Side-chain replacements in an antibody Fv against a YCII-related protein

The antibody covers a mostly helical surface of a YCII-related domain-containing protein from Bacteroidota. One stretch of this surface mixes acidic side chains with small alanines and exposed tyrosines, and a neighbouring stretch presents an aspartate and a lysine. The structures below are models, and every gain, loss or lack of change in binding is a computational estimate.

Target sequence: MPHYMLKLVPCRPSFAQDMTDAERAVMMEHIAYWKPYLEDGTMIVFGPVADPAGAYGLGIVAVDSEEQAKQLMADDPASKINTYEYYPMRAVTKG

Starting antibody: VH: EVQLVQSGAEVKKPGASVKVSCKASGYTFTDYIMYWVRQAPGQGLEWIGEIIIFNGKINFNEKFKSRATLTVDTSTSTAYLELSSLRSEDTAVYYCARFGLIDYWGQGTLVTVSS VL: DIQMTQSPSSLSASVGDRVTITCKASQNVNALLAWFQQKPGKAPKGLIYSASNLQSGVPSRFSGSGSGTDFTLTISSLQPEDFATYYCQQSRSDPYTFGQGTKVEIK

Predicted starting complex, target first:
Amino acid sequence: MPHYMLKLVPCRPSFAQDMTDAERAVMMEHIAYWKPYLEDGTMIVFGPVADPAGAYGLGIVAVDSEEQAKQLMADDPASKINTYEYYPMRAVTKG
Amino acid sequence: EVQLVQSGAEVKKPGASVKVSCKASGYTFTDYIMYWVRQAPGQGLEWIGEIIIFNGKINFNEKFKSRATLTVDTSTSTAYLELSSLRSEDTAVYYCARFGLIDYWGQGTLVTVSS
Amino acid sequence: DIQMTQSPSSLSASVGDRVTITCKASQNVNALLAWFQQKPGKAPKGLIYSASNLQSGVPSRFSGSGSGTDFTLTISSLQPEDFATYYCQQSRSDPYTFGQGTKVEIK
Repeated sequence: MPHYMLKLVPCRPSFAQDMTDAERAVMMEHIAYWKPYLEDGTMIVFGPVADPAGAYGLGIVAVDSEEQAKQLMADDPASKINTYEYYPMRAVTKG
Repeated sequence: EVQLVQSGAEVKKPGASVKVSCKASGYTFTDYIMYWVRQAPGQGLEWIGEIIIFNGKINFNEKFKSRATLTVDTSTSTAYLELSSLRSEDTAVYYCARFGLIDYWGQGTLVTVSS
Repeated sequence: DIQMTQSPSSLSASVGDRVTITCKASQNVNALLAWFQQKPGKAPKGLIYSASNLQSGVPSRFSGSGSGTDFTLTISSLQPEDFATYYCQQSRSDPYTFGQGTKVEIK
């Protein structure tokens, strides 16, 4: 099964530190969006990466196609305010 | 104190347009997302669309996309909904609502469409 | 469009009763579901966001649960000020559709 690394790039480097109330509400929806996929195994792991140059979101998905990965990103409420990048990945998982 | 104050009731004929205003106060207007929702008399709620004020993106219920326009004037902290080609089924109370961790709603604007 | 169906359409209950309102989505909405309260002649007021998170200032007798297609709003001990119509709304897919509403009347 193909894997993709999803990178959610915030609209500014300081986003994690200075989110507005509306941005926090969107990011809470973002968490609620991914949780069921975490539970069914589509999302293997997700969370913020504390990069000193600016935090960003990381997710690793196991999907049937690139088109499915694109659709998952497009449906994420966070796409209204932040930008996804993604890369194919050969994952080694514990099984 | 967060307030959303909407323009007064309107009576329109079929085929006309209406522009409802929603003036915000008590918060940083450009930090938020504004929803528009309507409620026909005795009916439930219908989402019309949203404008993400800080980046300018607009999302519409497809039902309204050809007839609705969402705009803002940041100098007056005012959001606008314009709905054209009005029909009798557009008779409703129109609400603006500020999306955030706590929602705030305008008082509603009754638009009546009758011949 | 995702259809949101609430049950019951109306109910009557006494002060102190536990009230349960359900909301069923026609397709998966993840946990992207909110609950609103509306009193006659007033704008709606948000109660619950993301299925189970209580908005600030909302009394703790309100709670929400569910994920996917089946959701519940619970009022643990009904108060006279809870007389209102309650709506669920999904925000998973445009348009962000509401349920038809549940009217709660106090006996």

Antibody residues carry HC (heavy chain) or LC (light chain), and all other residues are the target's. Numbering runs sequentially along each chain.

At the outset, CDR-H3 lies along the target from D21 to E29, with HC R98 forming a salt bridge to D21. CDR-H2 gathers around K80, which pairs with HC E50. The light chain covers M28 to Y37 and reaches D75 and P77. Each variant is built on and compared with the reference, the best design so far, initially the starting antibody.

HC N59Y + LC D94N + LC Y96R is predicted to strengthen binding and becomes the reference. HC Y59 rests against K80, which the asparagine only grazed. LC R96 forms a salt bridge with E29, although it also brings a positive charge near K80. LC residue 94 has no lasting target contact in either form. The new charge pair and the aromatic cover for the lysine are plausible contributors, but their effects cannot be separated.

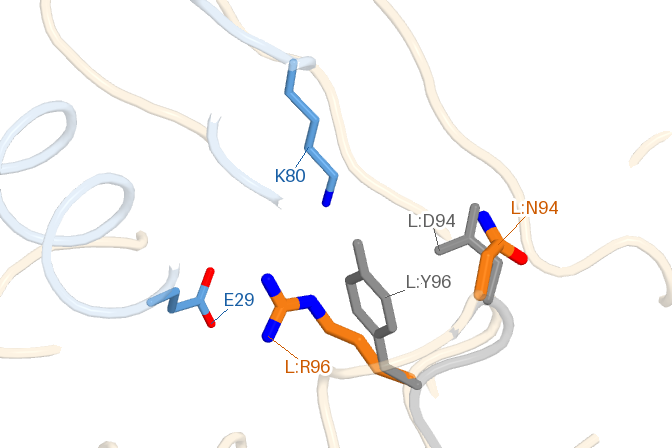
LC Y96R and LC D94N near target E29 and K80, with old side chains gray, new ones orange and target residues blue. These views use one predicted model apiece and draw its polar contacts as dashes; a bond that most other predictions lack is treated as absent in the text.

LC A31F is predicted to weaken binding greatly. The ring leans on A32 and P36, which the alanine scarcely reached, but HC R98 loses its salt bridge to D21 and HC F99 leaves V26. Added bulk at this edge may shift the whole antibody, trading central contacts for peripheral ones.

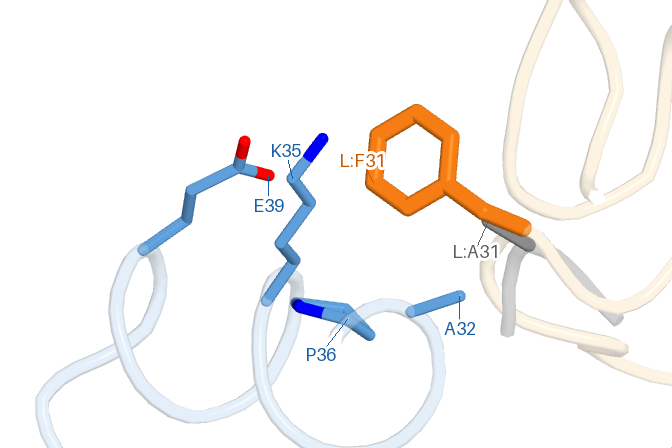
LC A31F beside target A32, K35, P36 and E39.

For LC A31F + LC S50Y + LC S91N, the prediction is much weaker binding, with no reliable placement of the antibody. In the reference, LC S50 sits lightly by M28 and A32, and LC S91 hydrogen-bonds to E29. Two new rings may crowd the helix, though the phenylalanine was already unfavorable alone.

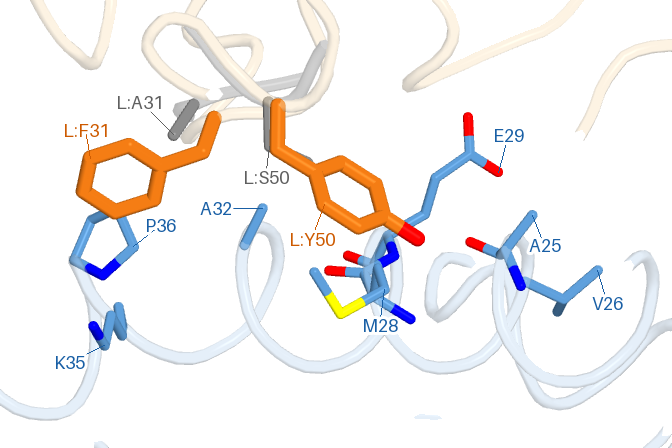
LC S50Y and LC A31F laid onto the reference pose, near target M28, E29, A32 and P36.

HC G100N is predicted to weaken binding sharply and yields no dependable model of the complex. The glycine lies just within reach of D21, A22 and A25. Giving it a side chain may disturb the shape of CDR-H3 between HC R98 and HC L101, both of which hold D21.

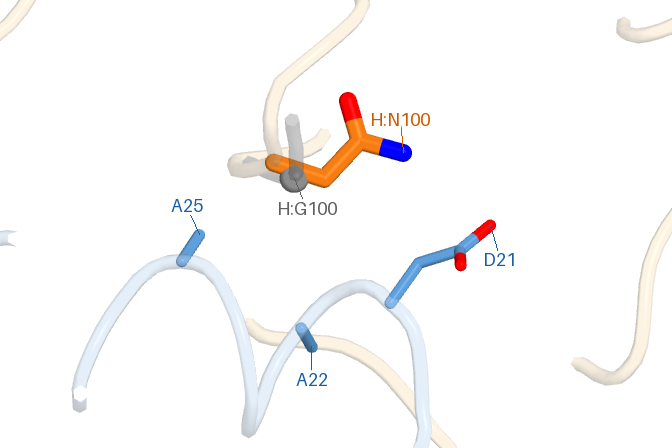
HC G100N beside target D21, A22 and A25.

With LC L32Y, predicted binding falls steeply and the antibody's position becomes uncertain. The leucine nestles against E29, A32 and Y33. A longer, rigid tyrosine probably fits this space poorly, although there is no trustworthy structure to confirm a clash.

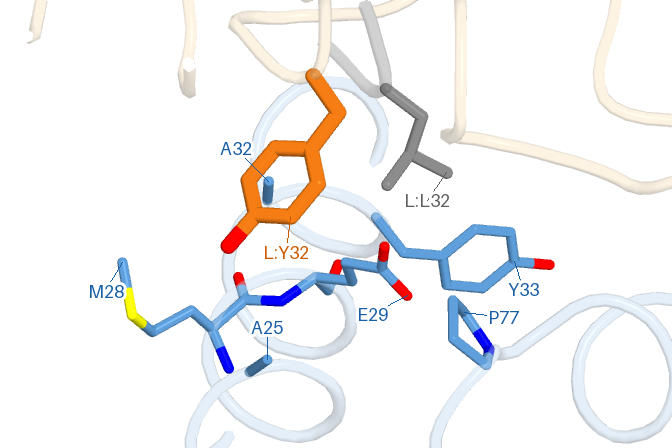
LC L32Y among target E29, A32, Y33 and P77.

HC Y59N + HC F99Y + HC L101E is predicted to weaken binding. Restoring HC N59 gives up the close contact with K80. HC Y99 keeps the phenylalanine's contacts and adds hydrogen bonds to E29 and the A25 backbone. HC E101 retains the backbone hydrogen bond to D21 and gains a salt bridge with R24, but exchanges A25 for M28 and puts a negative charge beside D21. The new polar bonds may not repay that repulsion and the lost packing.

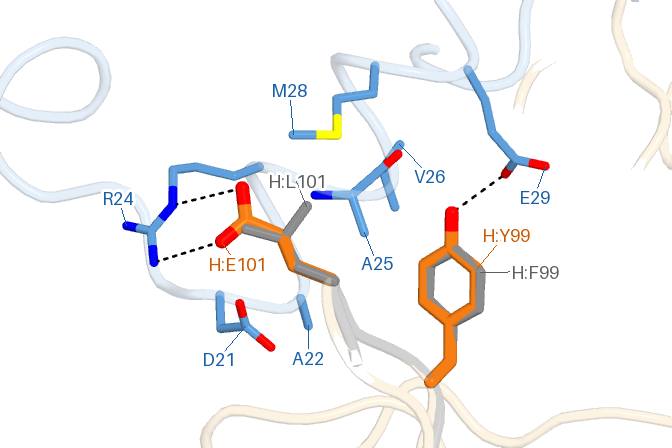
HC L101E and HC F99Y along target D21, R24, A25, V26, M28 and E29.

A large weakening is predicted for HC L101Y + LC N30T + LC L32Y, whose binding arrangement is unresolved. The replacements remove the leucine lying across D21, R24 and A25 and the asparagine that hydrogen-bonds to the Y33 backbone. LC L32Y was damaging enough alone, so little can be learned about the other two.

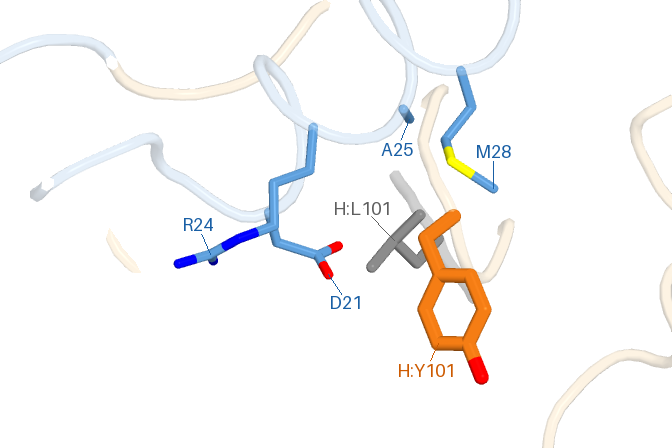
HC L101Y laid onto the reference pose, beside target D21, R24, A25 and M28.

HC Y59D + LC N30F + LC S91K is predicted to weaken binding substantially. HC D59 makes no sustained contact, despite a charge that could complement K80. LC F30 meets A32 and P36 but gives up the hydrogen bond to the Y33 backbone, and LC K91 only brushes E29, where serine made a hydrogen bond. The HC R98 salt bridge to D21 also goes, as does the packing of LC R92 against Y33 and D75. Opposite charges seem to help only when geometry lets them meet.

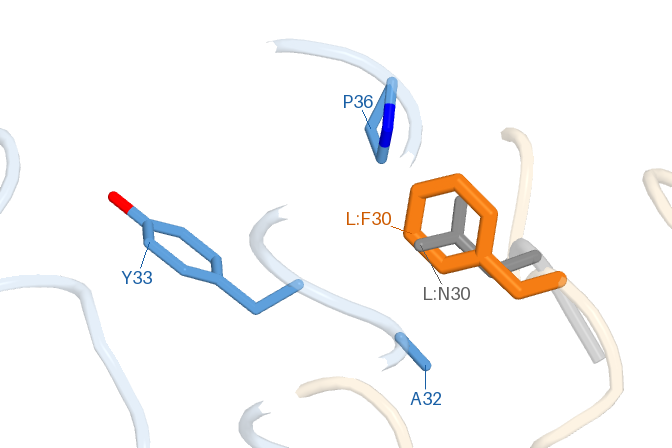
LC N30F near target A32, Y33 and P36, with the reference antibody laid onto the variant's pose.

HC Y59F + LC S50R + LC S91F gives far weaker predicted binding and no convincing docked structure. The heavy-chain replacement removes only a hydroxyl near K80, whereas the light-chain pair puts large side chains in place of serines facing the helix. Crowding and loss of the LC S91 hydrogen bond to E29 are possible causes.

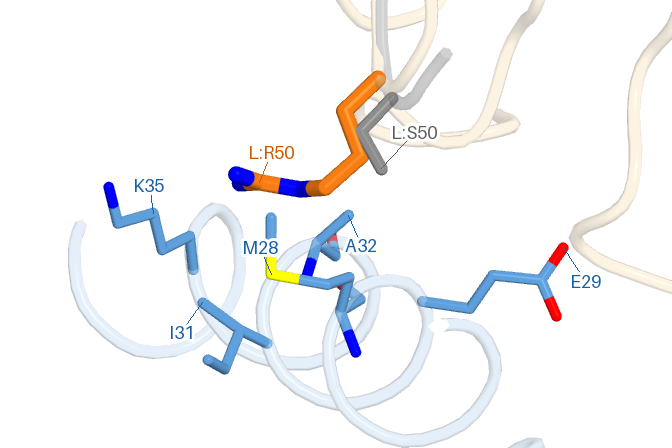
LC S50R laid onto the reference pose, near target M28, E29, A32 and K35.

HC Y32G is predicted to strengthen binding and is carried forward in the reference. The tyrosine lay against D21 and A22, whereas glycine has only a faint contact with A22. Its neighbour HC I33 now settles onto A22, suggesting that removing the ring lets CDR-H1 fit the start of the helix more closely.

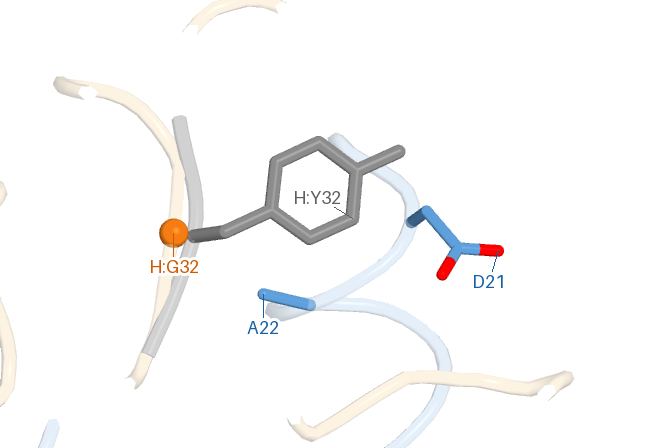
HC Y32G beside target D21 and A22.

HC G32L + HC R98Q + LC S91D is predicted to weaken binding severely, and the complex cannot be modelled with assurance. Bulk returns near A22, glutamine cannot supply the salt bridge to D21, and an aspartate replaces the serine bonded to E29. Each could be costly, with the acid facing another acid an evident chemical mismatch.

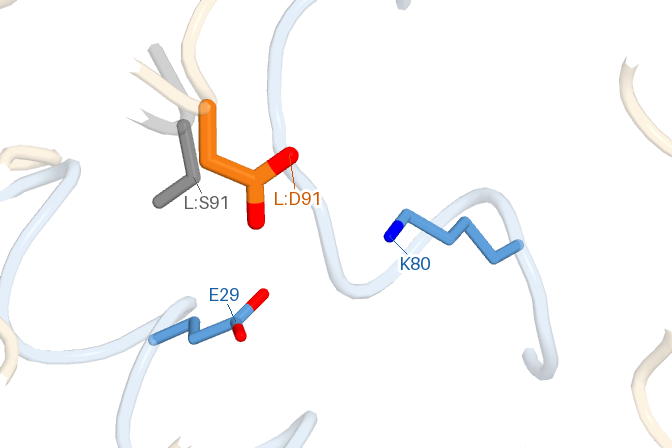
LC S91D near target E29 and K80.

HC F99W leaves predicted binding essentially unchanged, so the reference keeps phenylalanine. Both rings lie against A25, V26 and E29. This site appears to accept a larger aromatic group without rewarding it.

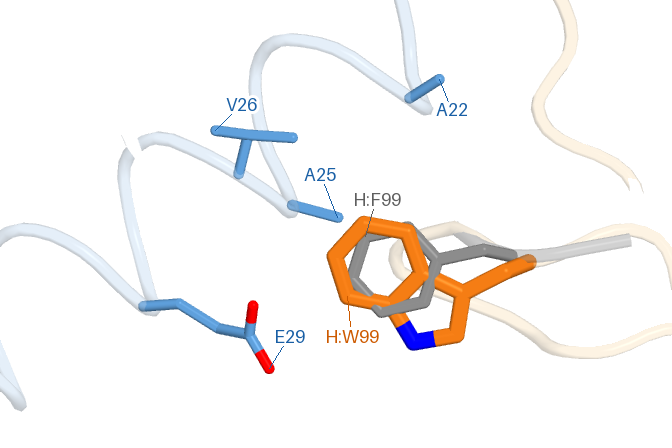
HC F99W against target A22, A25, V26 and E29.

Stronger binding is predicted for HC D31E + LC S93K + LC P95T, which becomes the reference. HC E31 keeps the contact with T20, LC K93 reaches D75 where serine had no stable contact, and LC residue 95 stays off the target. Elsewhere, LC A31 gains a backbone-to-backbone hydrogen bond with A32, LC L32 meets P77 and LC N94 meets K80, while LC R92 stops packing against Y33 and D75. The light chain seems to reseat itself, though no single replacement can be credited.

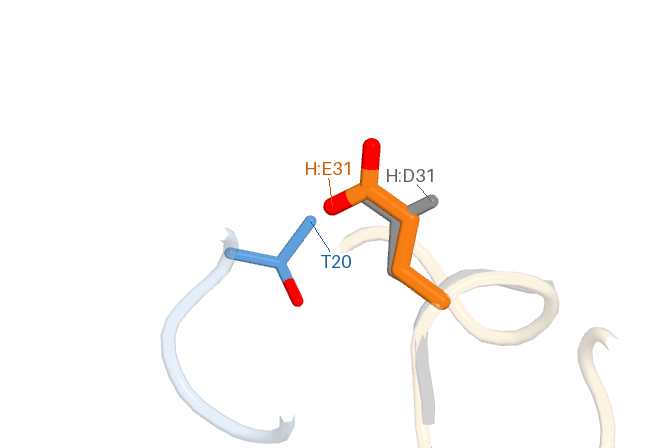
HC D31E beside target T20.

LC L32P is predicted to weaken binding. Proline touches E29 and A32 but loses the leucine's reach to Y33 and P77. LC N30 gains contact with Y37, yet both it and LC A31 lose their hydrogen bonds to the target backbone. Proline's constrained ring probably distorts this part of CDR-L1.

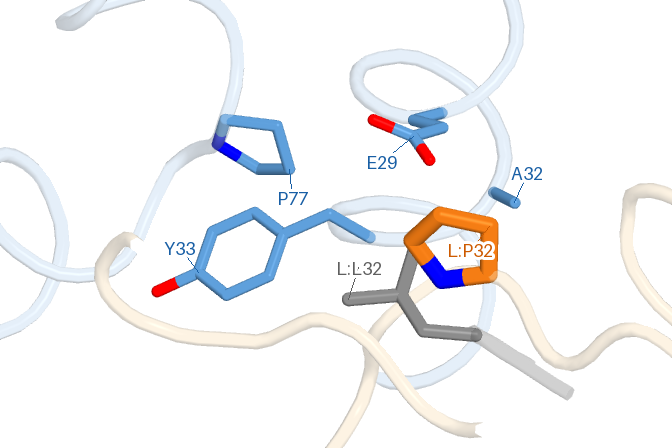
LC L32P among target E29, A32, Y33 and P77.

HC I33L + HC F54L + HC F99L brings a large predicted weakening of binding. HC L33 only skims A22 and V26, HC L54 leaves E23 and I81, and HC L99 loses the ring's hold on A25, V26 and E29. New hydrogen bonds link HC I102 to D21 and LC N94 to A74, but the LC A31 bond to A32 and the LC K93 contact with D75 disappear. Shape evidently matters here, since all three replacements remain hydrophobic.

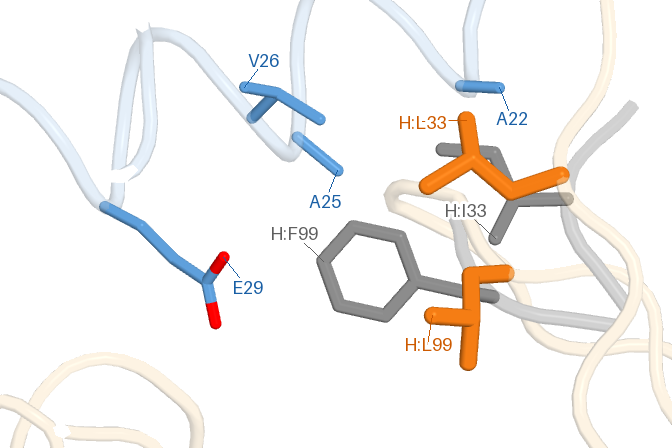
HC F99L and HC I33L near target A22, A25, V26 and E29.

HC I33L + HC K57D + LC L32M is predicted to weaken binding markedly. HC L33 loosens the contact with A22. HC D57 gives up the lysine's hydrogen bond to the S79 backbone and hardly reaches K80. LC M32 keeps Y33 and P77 but trades E29 for A32. The penalty may be shared among these local losses.

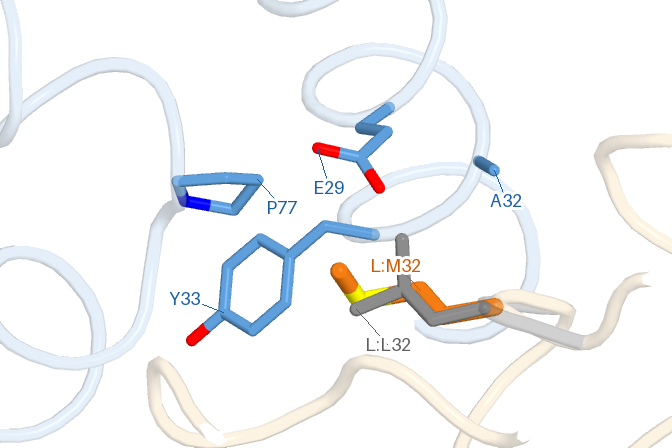
LC L32M among target E29, A32, Y33 and P77.

For HC G100I + LC S50I + LC S91G, binding is predicted to weaken. HC I100 presses against A25 and E29, and LC I50 against M28 and E29, while LC G91 cannot make the serine's hydrogen bond to E29. HC L101 gains M28 and HC I102 gains D21, but HC F99 leaves E29, and D21 loses both its salt bridge to HC R98 and its hydrogen bond to the HC L101 backbone. The isoleucines find room, apparently at the expense of these polar anchors.

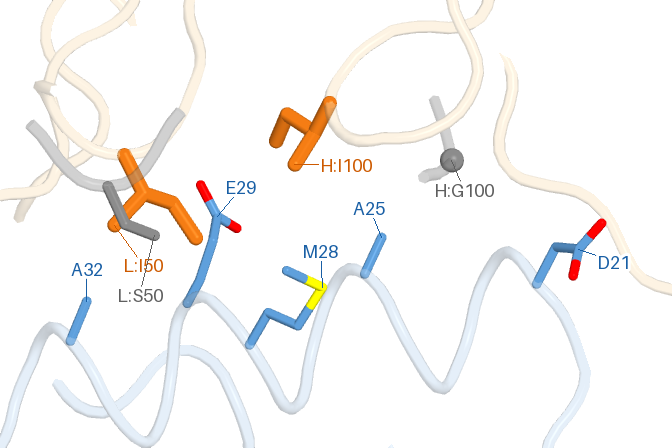
LC S50I and HC G100I along target D21, A25, M28, E29 and A32.

The best design overall carries HC D31E + HC Y32G + HC N59Y + LC S93K + LC D94N + LC P95T + LC Y96R. It is predicted to bind much more strongly than the starting antibody, and its interface is modelled with confidence.

Final antibody: VH: EVQLVQSGAEVKKPGASVKVSCKASGYTFTEGIMYWVRQAPGQGLEWIGEIIIFNGKIYFNEKFKSRATLTVDTSTSTAYLELSSLRSEDTAVYYCARFGLIDYWGQGTLVTVSS VL: DIQMTQSPSSLSASVGDRVTITCKASQNVNALLAWFQQKPGKAPKGLIYSASNLQSGVPSRFSGSGSGTDFTLTISSLQPEDFATYYCQQSRKNTRTFGQGTKVEIK

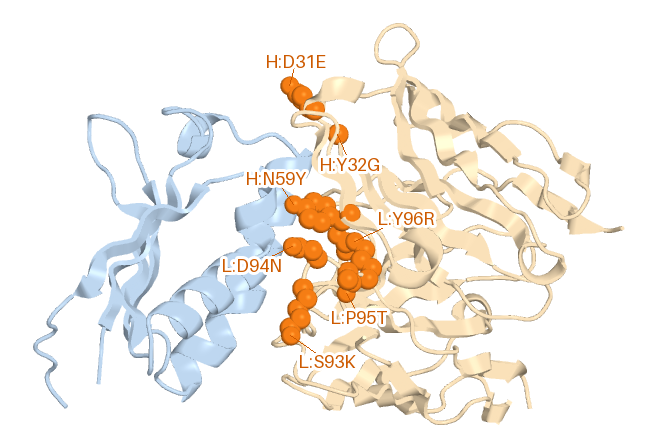
The whole final complex, with the target pale blue, the antibody pale orange and side chains that differ from the start shown as orange spheres.

Against this target, the predictions favor well-placed partners for its charged residues. D21 takes a salt bridge from HC R98 and a backbone hydrogen bond from HC L101. E29 is met by the small hydroxyl of LC S91 and the positive charge of LC R96, and D75 by LC R92 and LC K93. K80 pairs with HC E50, with HC I52 and HC Y59 alongside, while HC N55 and HC K57 bond to the nearby target backbone. Many of these positions were changed only in combination or not at all, so their individual importance remains an inference.

Between those anchors, the models favor closely fitting shapes: a phenylalanine or tryptophan at HC 99 over A25 and V26, leucine at LC 32 against Y33 and P77, and a small residue at LC 31, with glycine at HC 32 and HC 100. The best design also retains HC I33 on A22, HC F54 against E23 and I81, and LC N30 bonded to the Y33 backbone. The predictions argue against bulky rings at LC 31 and LC 32, proline at LC 32 and, more tentatively, acids beside D21 or E29. Extra contact is a poor trade when it costs the bonds to D21 or to the target's backbone.